The target is antibiotic biosynthesis monooxygenase from Undibacterium.

Target sequence: MPITKIMFVRAKSGYEETLGSLLLTLVQPSRLESACLGYDLHRATEDPALWFIYQNWNSEEAFNAYMKKAVVRACLRDARHMVEASMNLHPFKMVSQPASSYIDNDHALAA

Starting minibinder sequence: DKTKVEKVIEILDKILSILLKMGAYALKNGADPKIIEILQKAIHITAKTLDFIEENHEILDKITD

In silico complex, binder last:
Amino acid sequence: MPITKIMFVRAKSGYEETLGSLLLTLVQPSRLESACLGYDLHRATEDPALWFIYQNWNSEEAFNAYMKKAVVRACLRDARHMVEASMNLHPFKMVSQPASSYIDNDHALAA
Amino acid sequence: DKTKVEKVIEILDKILSILLKMGAYALKNGADPKIIEILQKAIHITAKTLDFIEENHEILDKITD
């Protein structure tokens, strides 16, 4: 069952750009995972310290398996020292039909 | 006292952390796409090697006495 994961991360003062650059290193490795349906890094337009990751995975199990990978652990460990509070991960279940950008128009992520 | 396998894990983890910092620096500064590709390949290989060793920790400990 596909699952959505929402992660909000606030950078400590002075780490706004550095945190973003570090989180950006995860985007391609995550998108290369066959179970990853989407992985997008966003920055709040009114708050340069606030970063947001929108993720879609084939299953909760696939997400949990990926979160145990060395690249994720190393990245989040380094990011932990740059964040003002603990990272906030929130699971969601898609209740609407999938958007065309994830299923109909970007089939490579589903494959 | 750390085993040989534990020492290897520690070294690879340190290398991976350094490579991630280099990748972040390269991305932040708009480095040549070839440099970014090399760093991403190095990150990938190092991370996969580390995952393999951690997943097979017990067996590898028995072999390395």

All structures and binding effects described here are predicted by computer, and none is measured in a laboratory.

I need a binder at least as good as the running best, for now the starting design. Does a binder with p.Leu20Lys, p.Ala24Gly, p.Glu54Tyr and p.Glu55Arg clear that bar? No, it is predicted to fall far short, and the swaps are dropped. In the starting binder's first helix, Leu20 rests against target Ala74 and Cys75, and Ala24 against target Ser21 and Leu22. In its second, Glu54 and Glu55 form salt bridges with target Arg73 and Lys69. The variant cannot be placed reliably, perhaps because it disturbs both nonpolar packing and charge pairing.

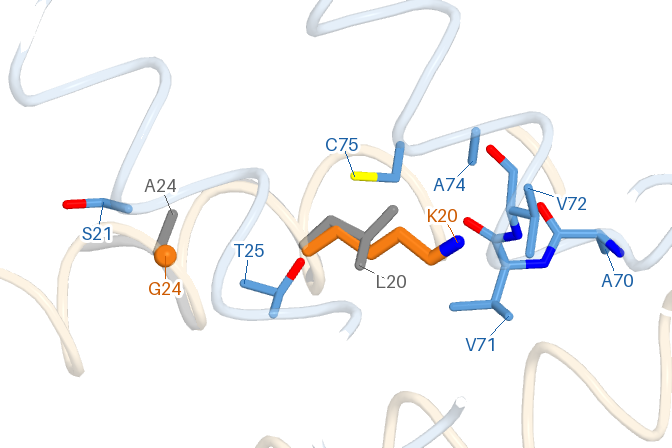
Swaps p.Leu20Lys and p.Ala24Gly are laid onto the earlier pose, with old side chains gray, new ones orange and target residues, including Ser21, Ala74 and Cys75, blue. Throughout, dashed lines are the polar contacts of just the one model drawn; the description keeps to bonds found in a majority of the models.

Does the variant with p.Leu16Tyr and p.Leu20Gln bind less well than the running best? Yes, far less well in the prediction. The two binder leucines cover target Ala70, Ala74 and Cys75, a patch of small, largely nonpolar side chains. Bulky tyrosine and polar glutamine may suit it poorly, but no dependable complex emerges to show how.

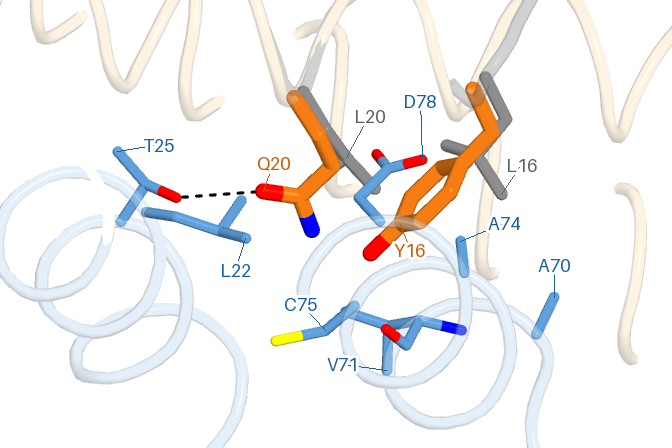
Swaps p.Leu20Gln and p.Leu16Tyr appear with target Ala70, Ala74 and Cys75.

How should the variant with p.Leu16Asn, p.Leu20Val, p.Leu27Ala and p.Glu54Ile rank against the running best? Far below it in predicted binding. Three binder leucines become smaller or polar, including Leu27, which lies against target Leu24 and Thr25, and isoleucine cannot pair with target Arg73. The new contacts are uncertain, but lost nonpolar surface is a plausible cause.

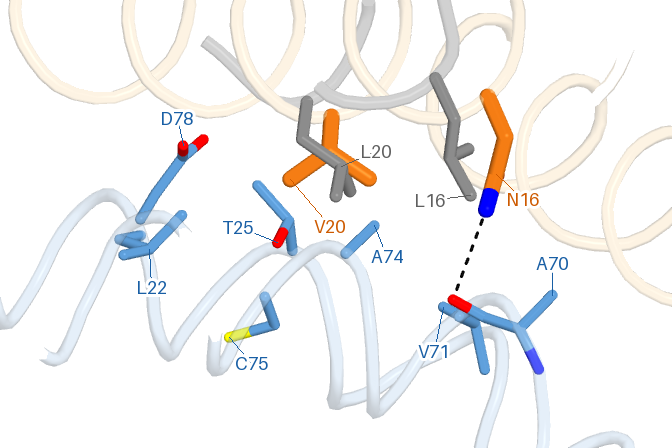
Swaps p.Leu20Val and p.Leu16Asn are shown with target Ala70, Val71 and Ala74.

Are p.Leu20Glu, p.Gln40Leu, p.Ala47Glu and p.Glu54Arg tolerated without loss of affinity? No, predicted affinity drops sharply. Acids replace the binder's nonpolar contacts with target Val71, Ala74 and Cys75. Leucine cannot make binder Gln40's hydrogen bond to target Gln28, and the new arginine would face positive target Arg73. Any of these could contribute, and the variant has no trustworthy placement.

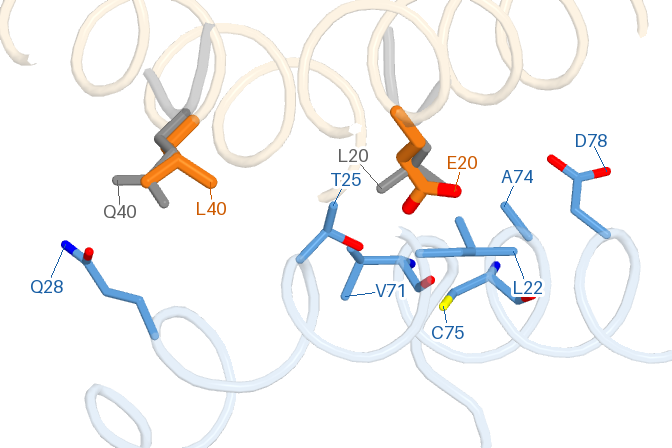
Swaps p.Leu20Glu and p.Gln40Leu are overlaid on the earlier pose with target Gln28, Ala74 and Cys75.

What is the binding consequence of p.Asp13Glu, p.Leu16Ala, p.Glu54Asp and p.Glu55Gln? Greatly reduced binding is predicted. Binder Asp13, which pairs with target Arg77, and binder Glu54 both stay acidic. Alanine, however, offers target Ala70 and Ala74 less surface, and glutamine has no charge for target Lys69. These look like the costlier swaps, although the bound arrangement is unresolved and this round cannot separate them.

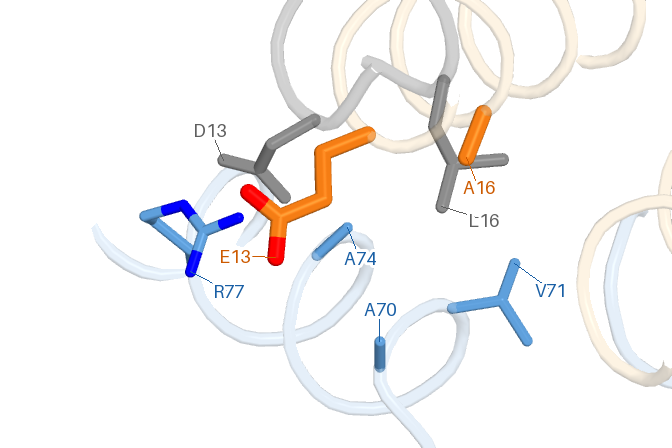
Swaps p.Leu16Ala and p.Asp13Glu appear with target Ala70, Ala74 and Arg77.

Does the variant with p.Leu20Gln and p.Ala47Leu at least match the running best? No, its modelled binding falls far short. Binder Ala47 sits against target Val71, where leucine may be too large, while glutamine brings a polar group toward target Ala74 and Cys75. Without a reliable structure, both explanations remain guesses.

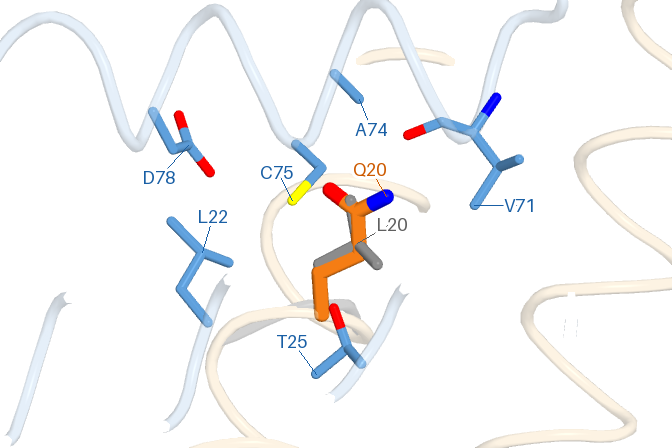
Swap p.Leu20Gln is laid onto the earlier pose with target Val71, Ala74 and Cys75.

Does the variant with p.Leu20Ala, p.Leu27Met, p.Lys28Gly and p.Ala47Tyr bind less well than the running best? Yes, it is expected to bind much less well. Its position on the target is unclear. Alanine could leave a gap beside target Ala74 and Cys75, and tyrosine could crowd target Val71. Binder Lys28 only grazes target Glu17, Thr18 and Ser21, but glycine there may loosen the helix.

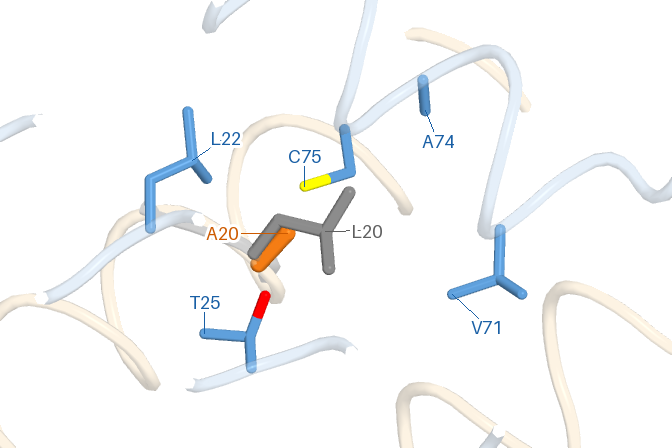
Swap p.Leu20Ala is overlaid on the earlier pose with target Leu22, Ala74 and Cys75.

Where does the variant with p.Ser17Glu and p.Glu54Asp rank against the running best? Below it in computed binding. Binder Ser17 hydrogen-bonds to target Asp78, and glutamate puts a negative charge beside that acid instead. Binder Asp54 keeps the salt bridge to target Arg73, so repulsion is the likelier cause, although binder Gln40 also loses its hydrogen bond to target Gln28.

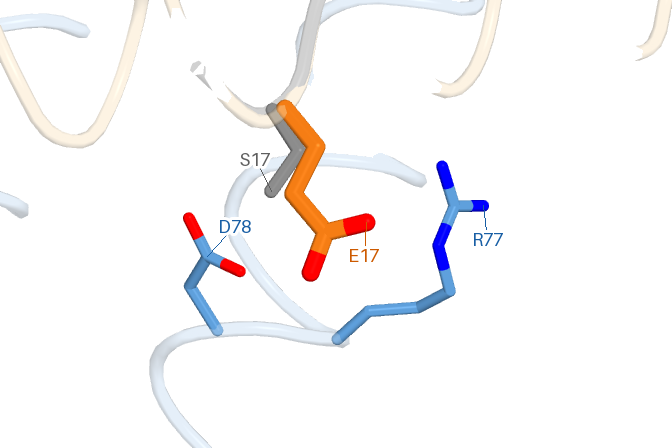
Swap p.Ser17Glu is shown with target Arg77 and Asp78.

Can the binder take p.Leu20Ala, p.Leu27Glu, p.Gln40Arg and p.Glu55Tyr without losing affinity? No, a large loss is predicted. It gives up the leucines that meet target Ala74, Cys75, Leu24 and Thr25, along with its original partners for target Gln28 and Lys69. No convincing complex is found, possibly because so much of the contact surface changes together.

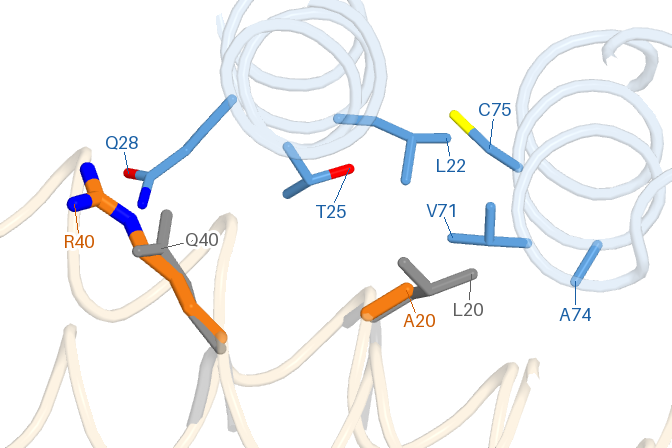
Swaps p.Leu20Ala and p.Gln40Arg are laid onto the earlier pose with target Gln28, Ala74 and Cys75.

What do p.Asp13Asn and p.Leu20Asp do to binding? They greatly reduce it in the prediction. Asparagine removes the charge that pairs with target Arg77, and aspartate puts a short acid where leucine covers target Ala74 and Cys75. Burying that charge is probably costly, though the variant's contacts cannot be established.

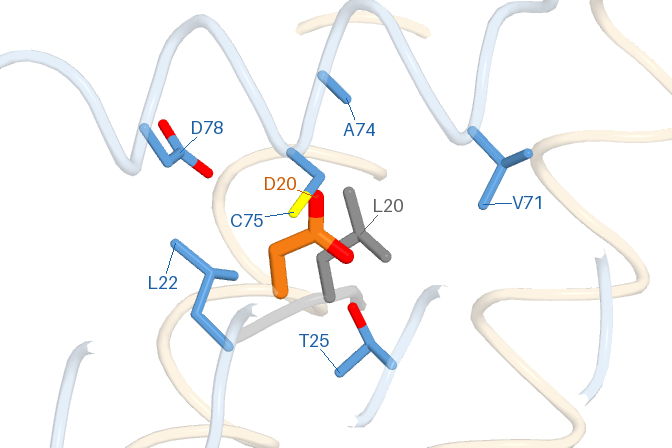
Swap p.Leu20Asp appears with target Ala74, Cys75 and Asp78.

Does p.Asp13Glu alone clear the bar set by the running best? Yes, its predicted binding is about equal. The longer acid pairs with target Arg73 in place of Arg77. Elsewhere, binder Lys48 gains a salt bridge to target Glu33, and binder Gln40 loses its hydrogen bond to target Gln28. These exchanges seem to balance, and the starting design remains the running best.

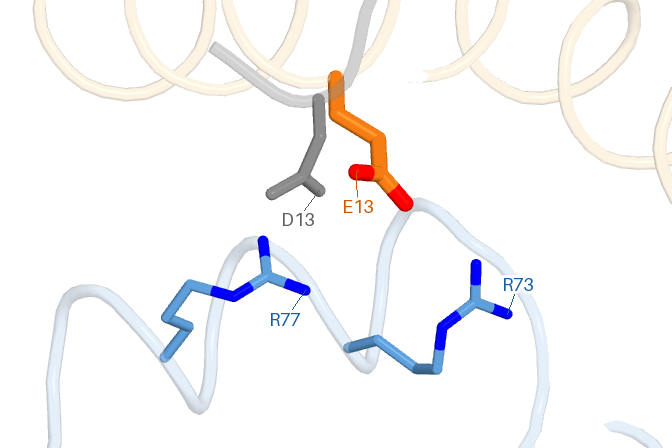
Swap p.Asp13Glu is shown with target Arg73 and Arg77.

Does the variant with p.Asp51Tyr and p.Glu55Gly bind less well than the running best? Yes, its computed binding is far weaker. Binder Asp51 lies against target Lys69 and hydrogen-bonds to the backbone of target Ala70, while binder Glu55 pairs with the same lysine. Removing both acids plausibly releases this end of the second helix, and the variant has no clear placement.

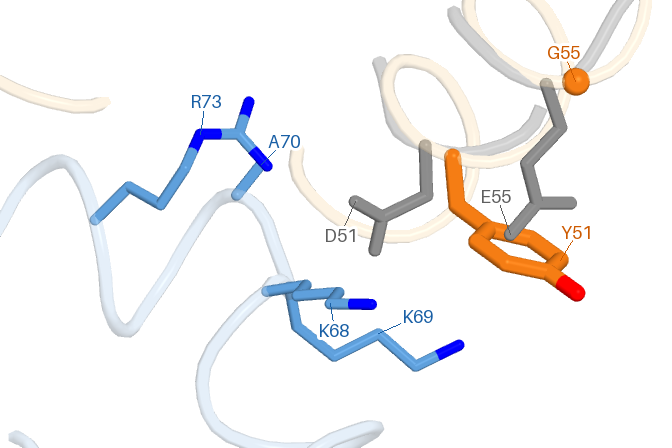
Swaps p.Asp51Tyr and p.Glu55Gly are overlaid on the earlier pose with target Lys69 and Ala70.

How should the variant with p.Leu27Tyr and p.Lys28Arg rank against the running best? Above it in predicted binding, so both swaps are carried forward. Binder Tyr27 keeps leucine's contacts with target Leu24 and Thr25 and also reaches target Ser21. Binder Arg28 turns a glancing contact into a hydrogen bond with target Thr18. The broader ring, the new bond or both may help. Binder Lys48 and Gln40 change contacts just as they do with p.Asp13Glu, so those shifts seem less likely to explain the gain.

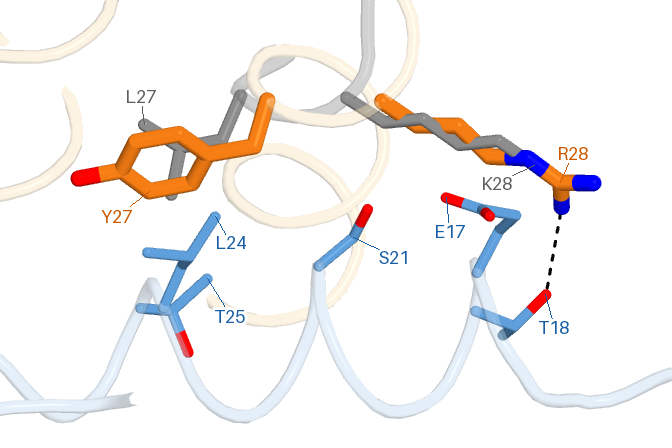
Swaps p.Leu27Tyr and p.Lys28Arg appear with target Thr18, Ser21, Leu24 and Thr25.

Is p.Ile38Thr tolerated without loss of affinity? Yes, predicted affinity is about unchanged. Neither side chain at this position in the binder's second helix makes lasting contact with the target, which probably explains the tolerance. The swap is not kept.

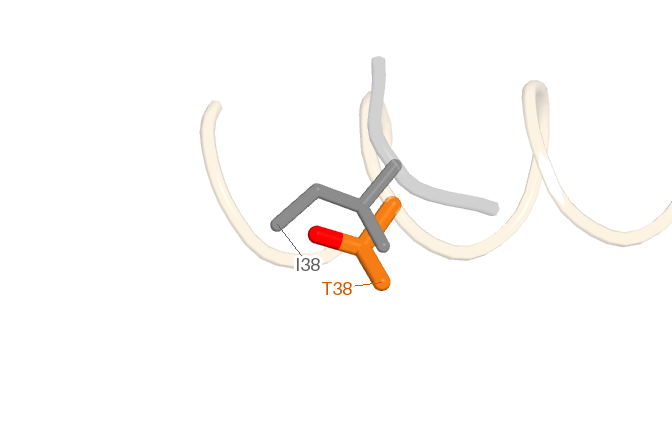
Swap p.Ile38Thr is shown with no target residue near enough to draw.

What is the binding consequence of p.Asp51Met? Predicted binding is greatly reduced, and the swap is discarded. Methionine has no negative charge to offer near target Lys69 and is a poor substitute in the hydrogen bond to the backbone of target Ala70. Its own contacts are uncertain, but this single swap suggests that binder Asp51 is an anchor.

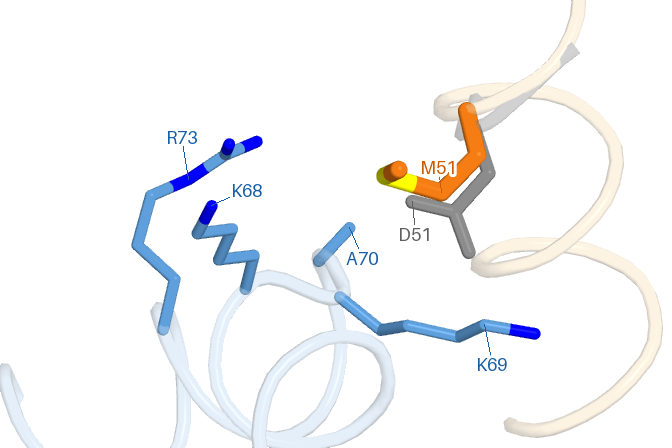
Swap p.Asp51Met appears with target Lys68, Lys69, Ala70 and Arg73.

Is the p.Ala47Gly variant at least as good as the running best? Yes, it is predicted to surpass it, and becomes the new running best. The binder loses alanine's contact with target Val71, and glycine only brushes target Ala70. However, the backbones of binder Gly23 and Ala24 gain hydrogen bonds to target Thr25, and binder Gln40 meets target Pro29. Removing a methyl group may let the helices settle closer to the target.

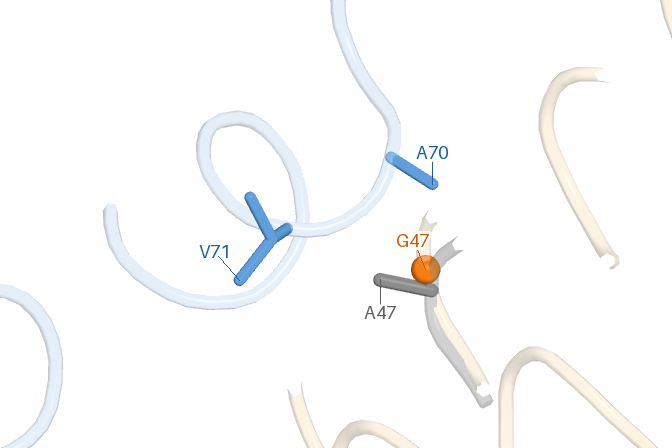
Swap p.Ala47Gly is shown with target Ala70 and Val71.

Does the p.Leu20Glu variant bind less well than the running best? Yes, far less well by prediction, so leucine stays. Glutamate still touches target Ala74 and Cys75 and even hydrogen-bonds to the latter's backbone, but its charge lies close to target Asp78. Binder Lys21 loses its salt bridge to that acid, binder Ser17 switches from target Arg77 to Asp78, and binder Gly23 loses its bond to target Thr25. Repulsion and charge burial probably outweigh the added bond.

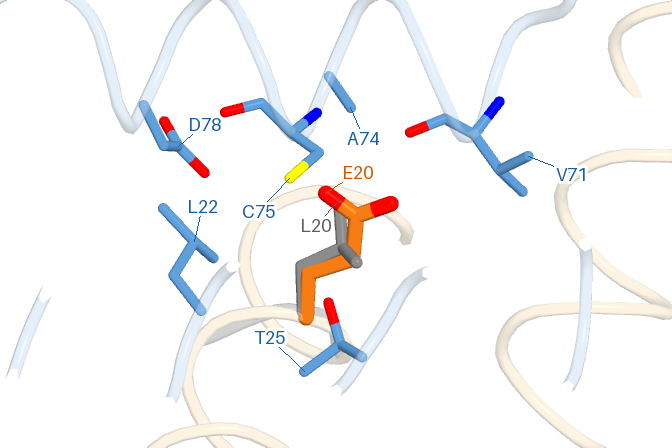
Swap p.Leu20Glu appears with target Ala74, Cys75 and Asp78.

Where does the p.Glu54Ser variant rank against the running best? About level in modelled binding, and it is not adopted. Serine gives up the salt bridge to target Arg73 and finds no steady replacement. That bridge apparently adds little, perhaps because water competes well for both charges.

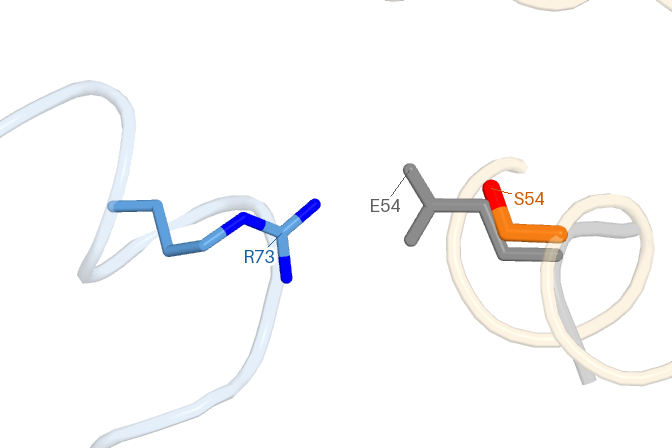
Swap p.Glu54Ser is shown with target Arg73.

Are p.Ile11Thr, p.Leu20Phe, p.Ala24Val and p.Leu50Met tolerated without loss of affinity? Yes, predicted affinity even improves, and all four are kept. Binder Phe20 retains the contacts with target Ala74 and Cys75 and extends to target Leu22, Thr25, Leu26 and Val71. Binder Val24 stays against target Ser21 and Leu22, although both it and binder Gly23 lose their backbone bonds to target Thr25. Binder Met50 meets target Ala70 as leucine does, and binder position 11 still has no steady contact. Binder Arg28 and Ile43 gain contacts with target Ser21 and Val71, respectively. An aromatic ring filling a nonpolar hollow is an appealing explanation, but this round does not isolate it.

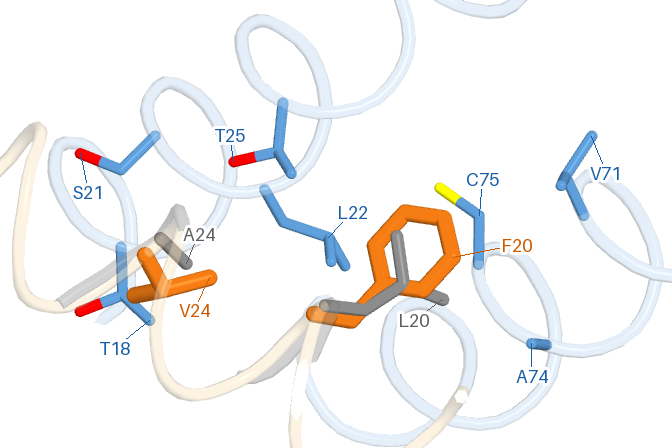
Swaps p.Leu20Phe and p.Ala24Val appear with target Ser21, Leu22, Thr25, Val71, Ala74 and Cys75.

The best design overall carries p.Ile11Thr, p.Leu20Phe, p.Ala24Val, p.Leu27Tyr, p.Lys28Arg, p.Ala47Gly and p.Leu50Met. It is predicted to bind far better than the start, with a confidently modelled interface.

Its sequence is: DKTKVEKVIETLDKILSILFKMGVYAYRNGADPKIIEILQKAIHITGKTMDFIEENHEILDKITD

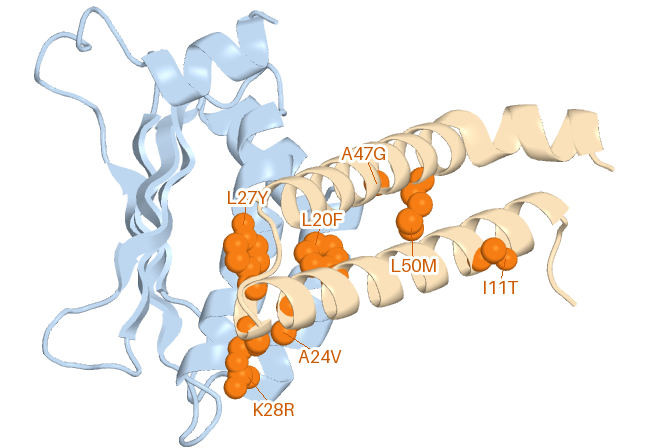
The whole final complex shows the target in pale blue and the binder in pale orange, with side chains that differ from the start as orange spheres.

For this target, the predictions favor a first binder helix with a substantial nonpolar face. At its centre, position 20 suits a large hydrophobic side chain, leucine or, in the best design, phenylalanine reaching from target Leu22 to Cys75. Binder Leu16 and Val24 flank it, while binder Tyr27 and Arg28, favored as a pair, extend the contact toward target Ser21 and Thr18.

On the binder's second helix, they favor glycine over alanine at 47, and aspartate at 51 to meet target Lys69 and the Ala70 backbone. Salt bridges join binder Asp13, Lys21, Lys48, Glu54 and Glu55 to target Arg77, Asp78, Glu33, Arg73 and Lys69, respectively, though glutamate at 13 or serine at 54 is predicted to serve about as well.

The clearest things to avoid in the binder are an acid at 20 and the loss of Asp51. An acid at 17, beside target Asp78, also looks unfavorable, as do small or polar residues at 16 and 20 and bulky ones at 47, though these appear only in combination with other swaps.